The binder covered a mostly nonpolar surface formed by two target helices, edged with charged side chains and flanked by an acidic, proline-rich loop near the target's N-terminus. The target was a DUF4913 domain-containing protein from Actinomycetes, and the binder was a 64-residue minibinder with an arginine-rich N-terminal tail and two helices. Every structure and every outcome described here was computed; nothing was tested at the bench, so the effects are a model's expectations.

Target sequence: MSGPALPMEEGEEPLRPINWNLLSPETAQIAWLDLNVWVNWLRNTYGLPPTVIPPLWHRHDELVWELSALHTHWLACYESDASPSAPMAWHRDFADARNRLREWVATSGTRLDRDRPTRTTTWPGDEPADIPEERVITNRDEDFARFVADDIADRARARQHARHATIQNRYQHGGEA
Starting binder sequence: MSRRARRRRRRRRGRRLTATERAMLDQYERTLLRIERIFRERGEDPGLQYVEPAIAKARARRRQ

The predicted pose of the binder on its target:
């Protein structure tokens, strides 16, 4: 993307928030690929260290939601119709976002050479969960591609299951009340 | 399509890609090719229907 947006994004659709929980397989693929390119541009443009943007950020929901929101905000602030003051506001918000990212990264423990999955607290009464082990990071781009492939496949499978259940419901209920 | 979306599309039409834009499109395509390879290695293709058209679009854009 020419600092700002990828050419294929220009002029297609109005900007909308990305709810990662609701994406279709196709929109998830687009969202992941767009975010990955933008985050790499951001990291290189501003010299962001791994304590702010670690290599396996895509495996940490808290980082994904933060970076996705920052990206959409950036796109809005740099649209041709945006106020000339919008980039100043974006950079103020970017400073806040960098602080939050740093805190999330410190909490998870993910870093340049090892990924530590984000830990969650088991509440009283819940089944104890195994604590995921750290992983050595050998090829970030390969890990990203495998993660996205898994995500696309999971969403495609969920779509197929929902379509099957809808067809069965119509036959069982005659399609009406 | 809204008037704003049409205006943005017209403004971008026909311009040359910068080095940064070309690098981004290259990264985009390389990542899609990795995903395609992974699906083919697994012998499953629930995701191939979504990846193959994206690769074709990325390649077409680069041929400007």
């Amino acid at each position: 993307m020419s600092g700002p947006a990828l050419p294929m994004e220009e002029g297609e659709e109005p900007l909308r928030p990305i709810n990662w929980n609701l994406l279709s397989p196709e929109t998830a693929q687009i969202a992941w690929l767009d975010l990955n390119v933008w985050v790499n541009w951001l990291r290189n443009t501003y010299g962001l260290p791994p304590t702010v943007i670690p290599p396996l950020w895509h495996r940490h929901d808290e980082l994904v939601w933060e970076l996705s929101a920052l990206h959409t905000h950036w796109l809005a602030c740099y649209e041709s119709d945006a106020s000339p003051s919008a980039p100043m506001a974006w950079h103020r918000d970017f400073a806040d976002a960098r602080n939050r990212l740093r805190e999330w990264v410190a909490t998870s423990g993910t870093r340049l050479d090892r990924d530590r999955p984000t830990r969650t607290t088991t509440w009283p009464g819940d089944e104890p969960a195994d604590i995921p082990e750290e992983r050595v990071i050998t090829n970030r781009d390969e890990d990203f591609a495998r993660f996205v492939a898994d995500d696309i496949a999971d969403r495609a499978r969920a779509r197929q299951h929902a379509r099957h259940a809808t067809i069965q419901n119509r036959y069982q209920h005659g399609g009406e009340a | 399509m809204s008037r704003r979306a049409r205006r943005r599309r017209r403004r971008r039409r026909g311009r040359r890609l910068t080095a940064t834009e070309r690098a981004m499109l290259d990264q985009y395509e390389r990542t899609l090719l990795r995903i395609e390879r992974i699906f083919r290695e697994r012998g499953e293709d629930p995701g191939l229907q979504y990846v193959e058209p994206a690769i074709a679009k990325a390649r077409a854009r680069r041929r400007q």

On the target, L33, V37 and W41 lined one helix, while A145, V148, A149 and I152 lined another, with E142, R146 and D150 adding charge. Helix 1 of the binder did most of the work in the starting model. M24, Y28, L32, I35, I38 and F39 packed against the target, and R34, R37, E41 and R42 formed salt bridges. In helix 2, Y50 packed on P25 and E26 and hydrogen-bonded to R159, and its backbone hydrogen-bonded to Q29. In the tail, R4 paired with E79 and R12 with E10.

Each design below carried one change to the template, meaning the best design so far. A change stayed in the template only if it was predicted to improve binding.

The first design carried R63A, near the C-terminal end of helix 2. It was predicted to leave binding unchanged, and the template stayed as it was. Neither the arginine nor the alanine held a lasting contact with the target, so removing this long, charged side chain probably cost little because it had no partner there.

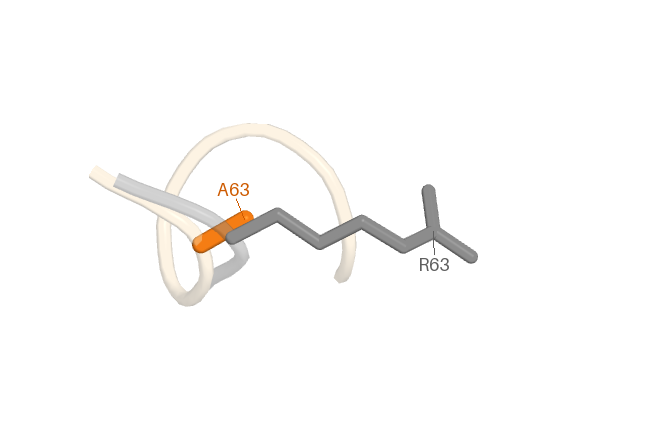
R63A in close-up, with the old side chain in gray, the new one in orange and no target residue near enough to be drawn. Only one of the repeated predictions is pictured each time, with dashes for its possible hydrogen bonds; the text goes by what most predictions agree on, which may be fewer bonds.

R61Y changed a residue two positions earlier in helix 2. The calculation neither favored nor disfavored it, so R61 was kept. The arginine had made only slight contact with the target's P7. The tyrosine packed on P7 and M8, and its side chain hydrogen-bonded to their backbone, but Y28 of the binder lost its contact with the target's D34. The gain at the loop may have been offset by that loss.

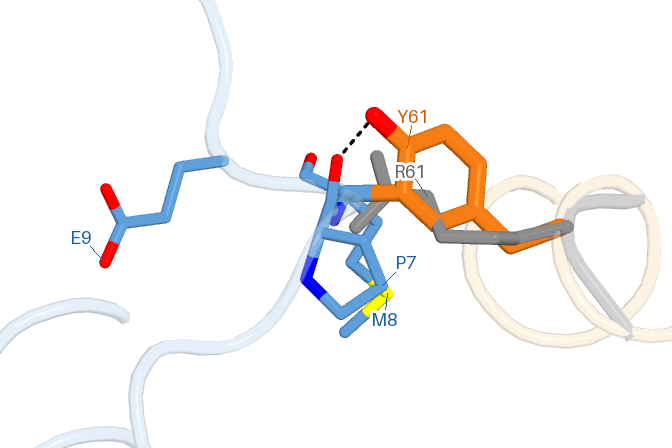
R61Y beside the target's loop residues P7, M8 and E9.

E41D, in helix 1, kept the negative charge but shortened the side chain. Predicted binding did not move, and E41 remained. The glutamate had formed a salt bridge with the target's R146; the aspartate made no lasting contact, probably because it was too short to keep the pairing. That salt bridge seems to have added little to the prediction.

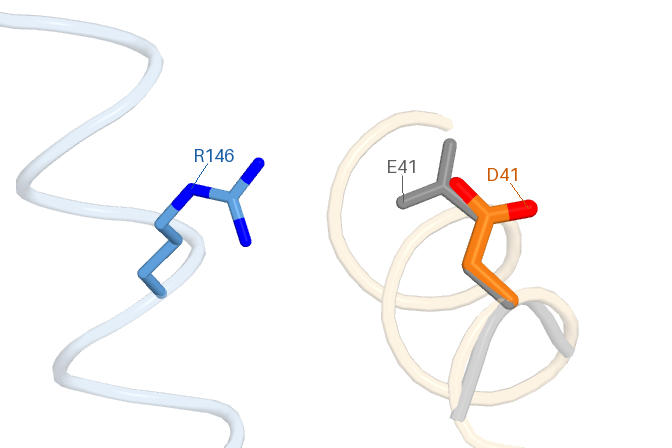
E41D, with the target's R146.

R12E reversed a charge in the N-terminal tail. It came out level with the template, which kept R12. The arginine had packed on the target's E10 and paired with its charge, and the glutamate held no steady contact, as expected for an acid near acids. Elsewhere, the binder's L25 came to pack on P7, and its K57 packed on E9 and formed a salt bridge with it. These new contacts may have made up for the lost one.

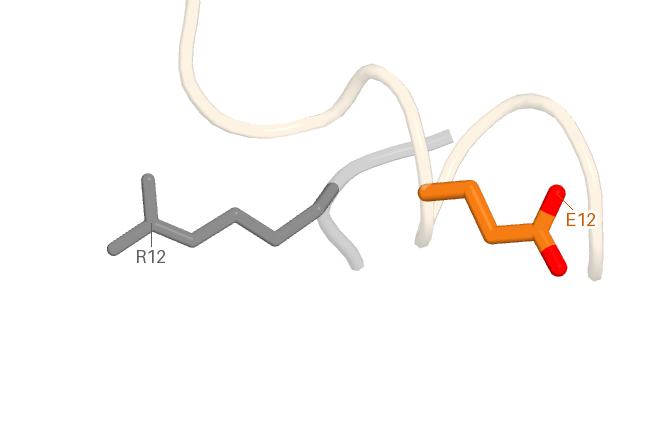
R12E in the N-terminal tail, with no target residue near enough to be drawn.

A5Y put a large aromatic side chain into the same tail. No change in binding was predicted, and A5 stayed. Neither residue touched the target steadily, so the added size probably found no surface to pack against.

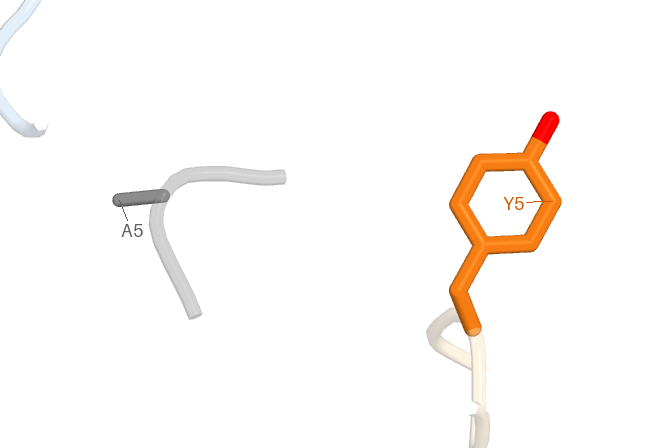
A5Y in the N-terminal tail, with no target residue near enough to be drawn.

F39Y, on helix 1, was predicted to improve binding, and Y39 became part of the template. The phenylalanine had packed on the target's A149 and I152. The tyrosine still packed on A149, lost its steady contact with I152, and gained a side-chain hydrogen bond to the backbone of A149. P46 of the binder also came to pack on the target's R157. A likely reason for the gain is that tyrosine kept the aromatic ring while adding a polar group that found a partner.

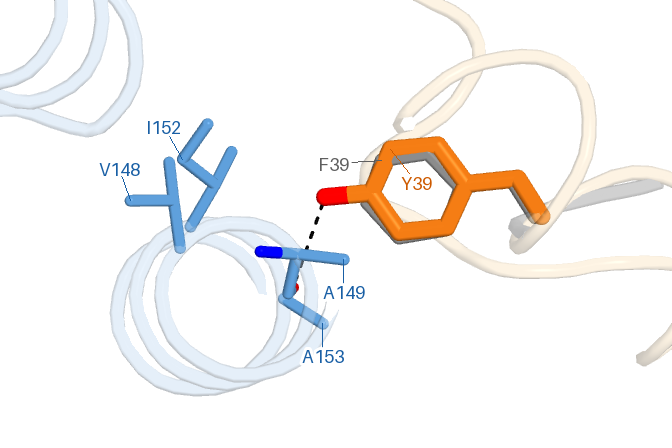
F39Y against the target's V148, A149, I152 and A153.

T18S, in the loop before helix 1, trimmed a small polar side chain by one methyl group. It was neutral by the calculation, and T18 was retained. Neither version had a steady target contact, which fits the lack of effect.

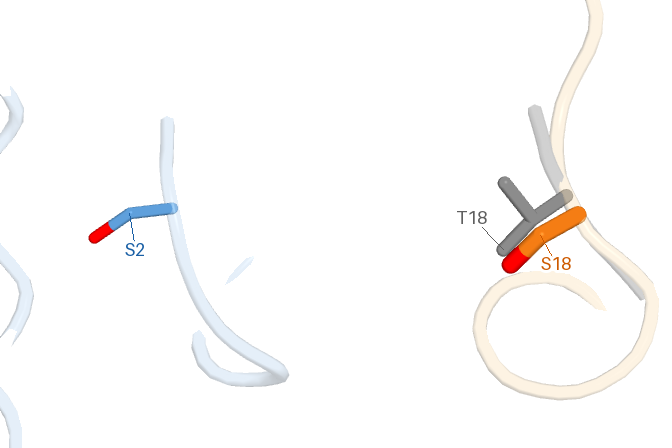
T18S, with the target's S2 nearby.

Y28D replaced an aromatic residue in the middle of helix 1 with an acid. Perhaps surprisingly, predicted binding was about the same, and the template kept Y28. The tyrosine had packed on the target's L33, D34 and V37. The aspartate kept only L33 and sat close to the like charge of D34, while the backbone hydrogen bond from the binder's Y50 to Q29 was lost. On contacts alone a penalty would have been expected, and they do not explain why none appeared.

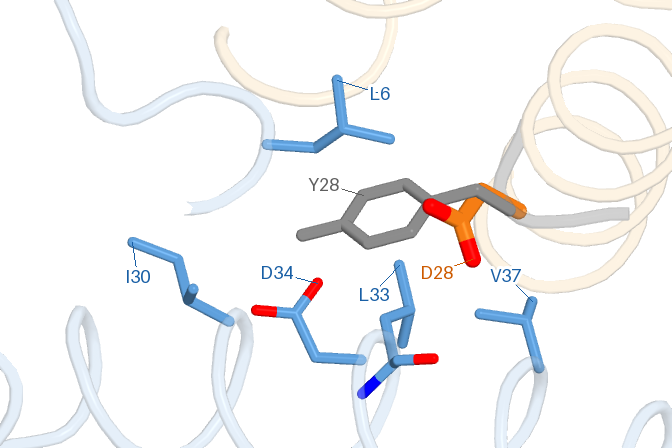
Y28D among the target's L6, I30, L33, D34 and V37.

A5N returned to the tail with a small polar side chain. The prediction was again unchanged, and A5 stayed in place. Like the alanine, the asparagine formed no steady contact, so its polarity probably went unused.

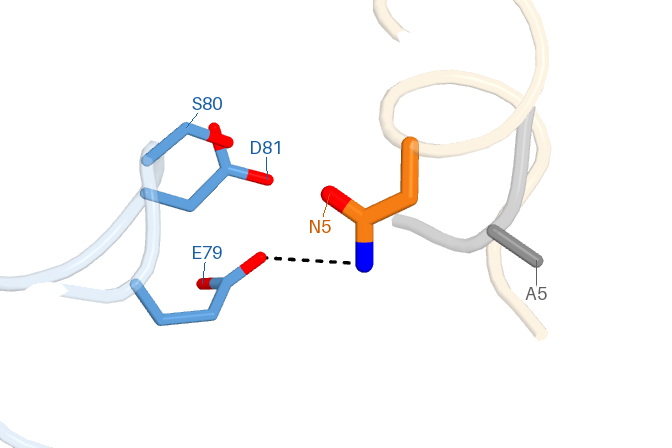
A5N, with the target's E79, S80 and D81 in the surroundings.

A5V tried a modest nonpolar side chain at the same position. It too ranked level with the template, which was not altered. Valine found no steady contact either. Aromatic, polar and aliphatic side chains had now all made no difference here, which suggests that this stretch of the tail lay too far from the target for side-chain chemistry to matter.

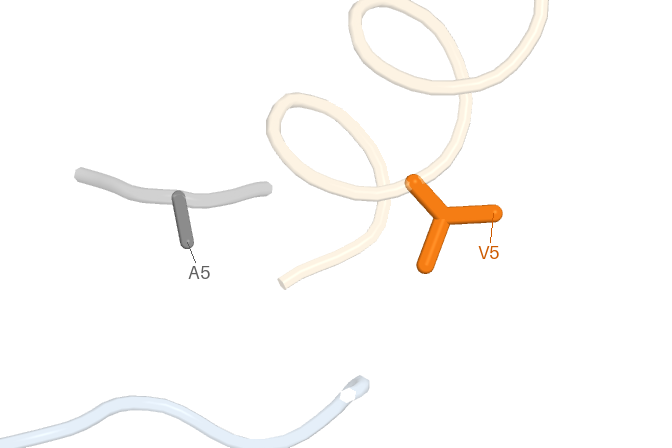
A5V in the N-terminal tail, with no target residue near enough to be drawn.

K57Y, in helix 2, was predicted to impair binding, and K57 was kept. In the template of that point, the lysine formed a salt bridge with the target's E9. The tyrosine packed on M8 instead, and two contacts elsewhere disappeared: Y28 with D34, and P46 with R157. Giving up a positive charge beside an acidic loop is a plausible cause, though the other losses may have contributed.

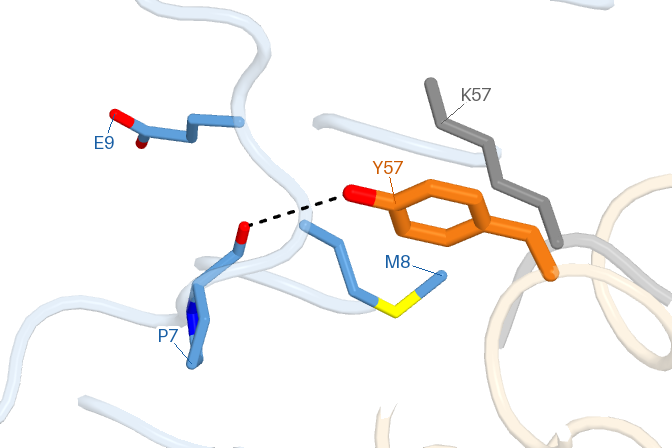
K57Y beside the target's P7, M8 and E9.

D45N, at the start of helix 2, removed a negative charge while barely altering the side chain's size. The calculation showed no preference, so D45 remained. The aspartate had only grazed the target's A153 and R157, and the asparagine only grazed A153. With no firm salt bridge to R157 in the template, there was probably little charge pairing to lose.

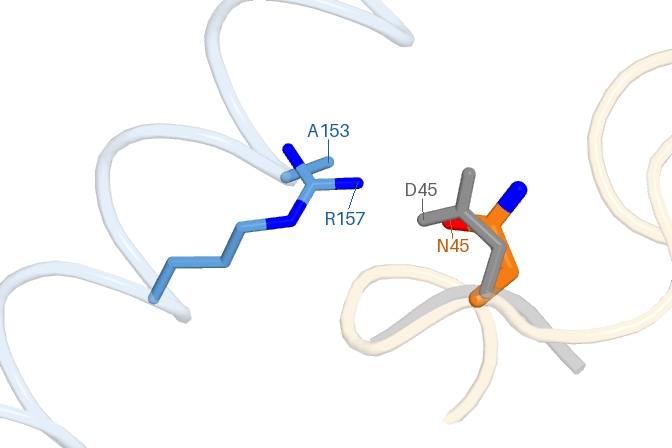
D45N near the target's A153 and R157.

R4N shortened and neutralized an arginine in the tail. Predicted binding held steady, and R4 was retained. The arginine had packed on the target's D81, whereas the asparagine made no lasting contact. P46 also lost its packing on A156 and R157. Since none of this moved the prediction, the tail contact was probably worth little.

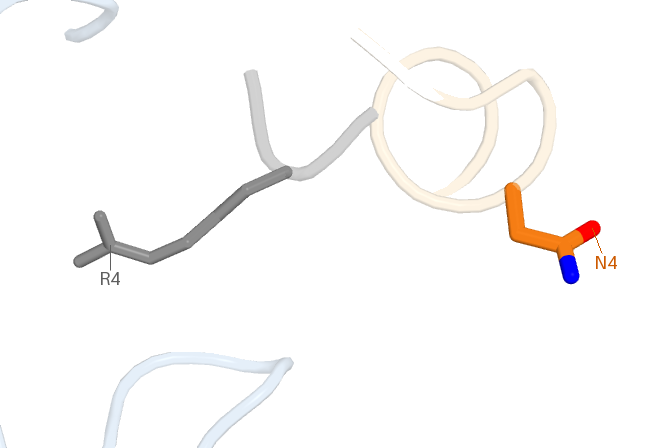
R4N in the N-terminal tail, with no target residue near enough to be drawn.

R4F placed an aromatic side chain at that position. It was also predicted to make no difference, and the template still carried R4. The packing on D81 was lost and the phenylalanine gained nothing steady in its place, so neither a polar nor an aromatic replacement seemed to matter.

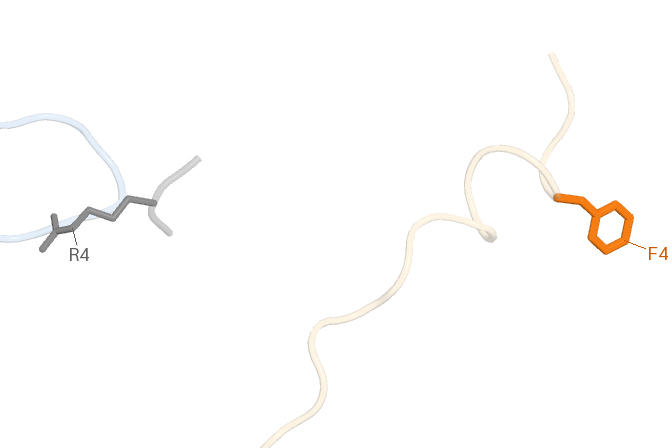
R4F in the N-terminal tail, with no target residue near enough to be drawn.

G47L, near the start of helix 2, was favored by the calculation, and L47 joined Y39 in the template. Glycine, with no side chain, had only brushed the target's I152 and A153; the leucine packed on A153. Three contacts were lost elsewhere: Y28 with D34, the salt bridge from E41 to R146, and P46 with A156. The improvement despite these losses suggests that a nonpolar side chain suited this nonpolar patch.

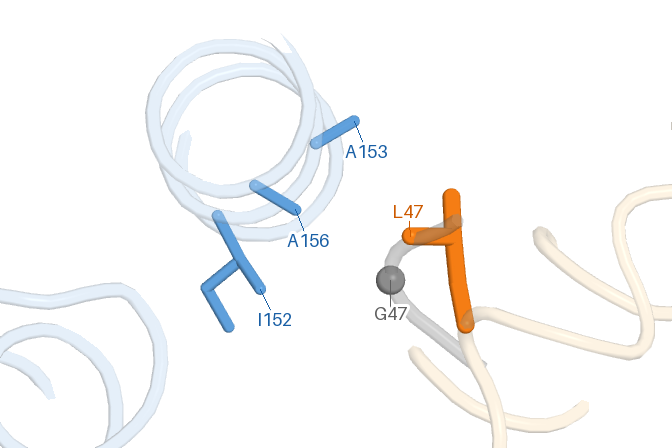
G47L against the target's I152, A153 and A156.

R15K, in the loop before helix 1, swapped one positive charge for another. It was disfavored by the calculation, and R15 was restored. Neither residue touched the target steadily. The backbone hydrogen bond from Y50 to Q29 was lost, but Y28D had lost the same bond without a predicted penalty. The contacts therefore do not explain this result.

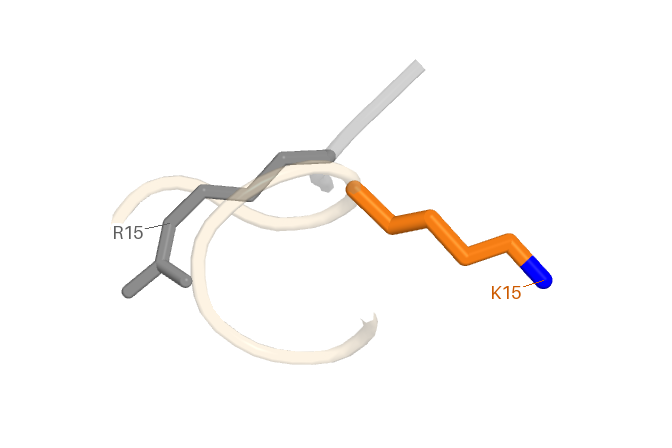
R15K in the loop before helix 1, with no target residue near enough to be drawn.

I35V, in the middle of helix 1, trimmed a nonpolar side chain slightly. It was predicted to impair binding, and I35 was kept. The isoleucine had packed on the target's A145, V148 and A149; the valine lost V148. The binder's pose also shifted, and Y50 lost its hydrogen bonds to Q29 and R159. The smaller side chain probably filled the nonpolar surface less well, though its effect cannot be separated from that of the shift.

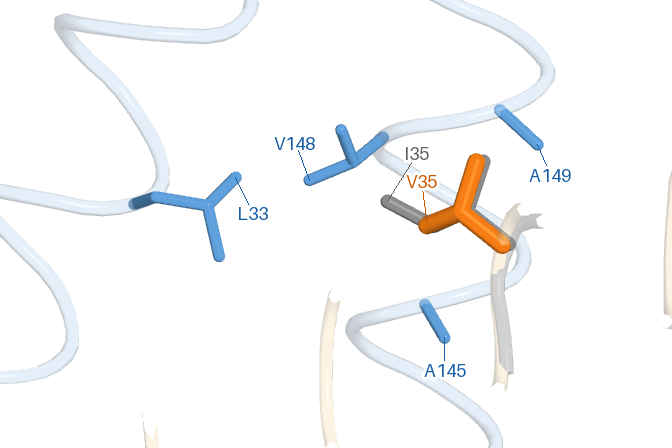
I35V against the target's L33, A145, V148 and A149.

The best design overall was therefore the starting binder with F39Y and G47L, and it was predicted to bind far better than the start.

Final binder sequence: MSRRARRRRRRRRGRRLTATERAMLDQYERTLLRIERIYRERGEDPLLQYVEPAIAKARARRRQ

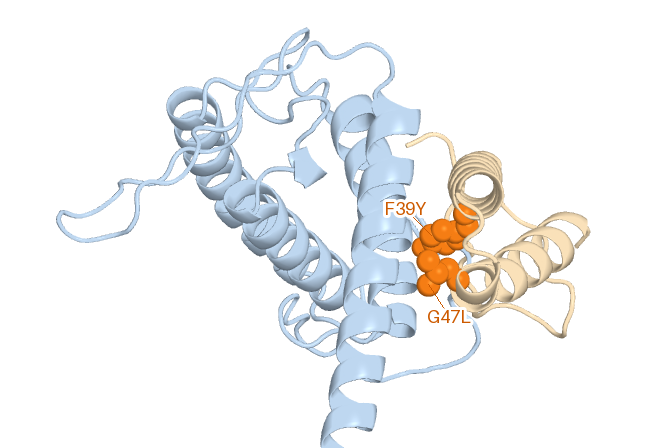
The whole final complex, with the target in pale blue, the binder in pale orange and the side chains at F39Y and G47L as orange spheres.

For this target, the predictions favored a binder whose first helix lies on the nonpolar surface and carries a few well-placed polar groups. At position 39 they favored an aromatic ring with a hydroxyl that could reach the backbone of A149. At 47 they favored a nonpolar side chain over none, to cover A153. At 35 they favored the full size of isoleucine; even valine was too small a replacement.

Near the acidic loop, lysine at 57 was preferred to tyrosine, but the reason is less certain, because other contacts changed too and the final model no longer showed a steady contact between K57 and E9. Y50 packed on P25, E26, I152 and A156 in the final model, while R34 and R37 paired with E142, and R42 with D150. These look like contacts worth keeping, although no change tested them directly.

Other positions were forgiving. Y28 tolerated an acid, E41 a shorter one, and positions 4 and 5 every replacement tried, so effort spent there promised little. What the predictions advised against was trimming the nonpolar core at 35, replacing the lysine at 57 with tyrosine, and assuming that a residue without target contacts is free to change: R15K was disfavored for reasons the contacts do not show.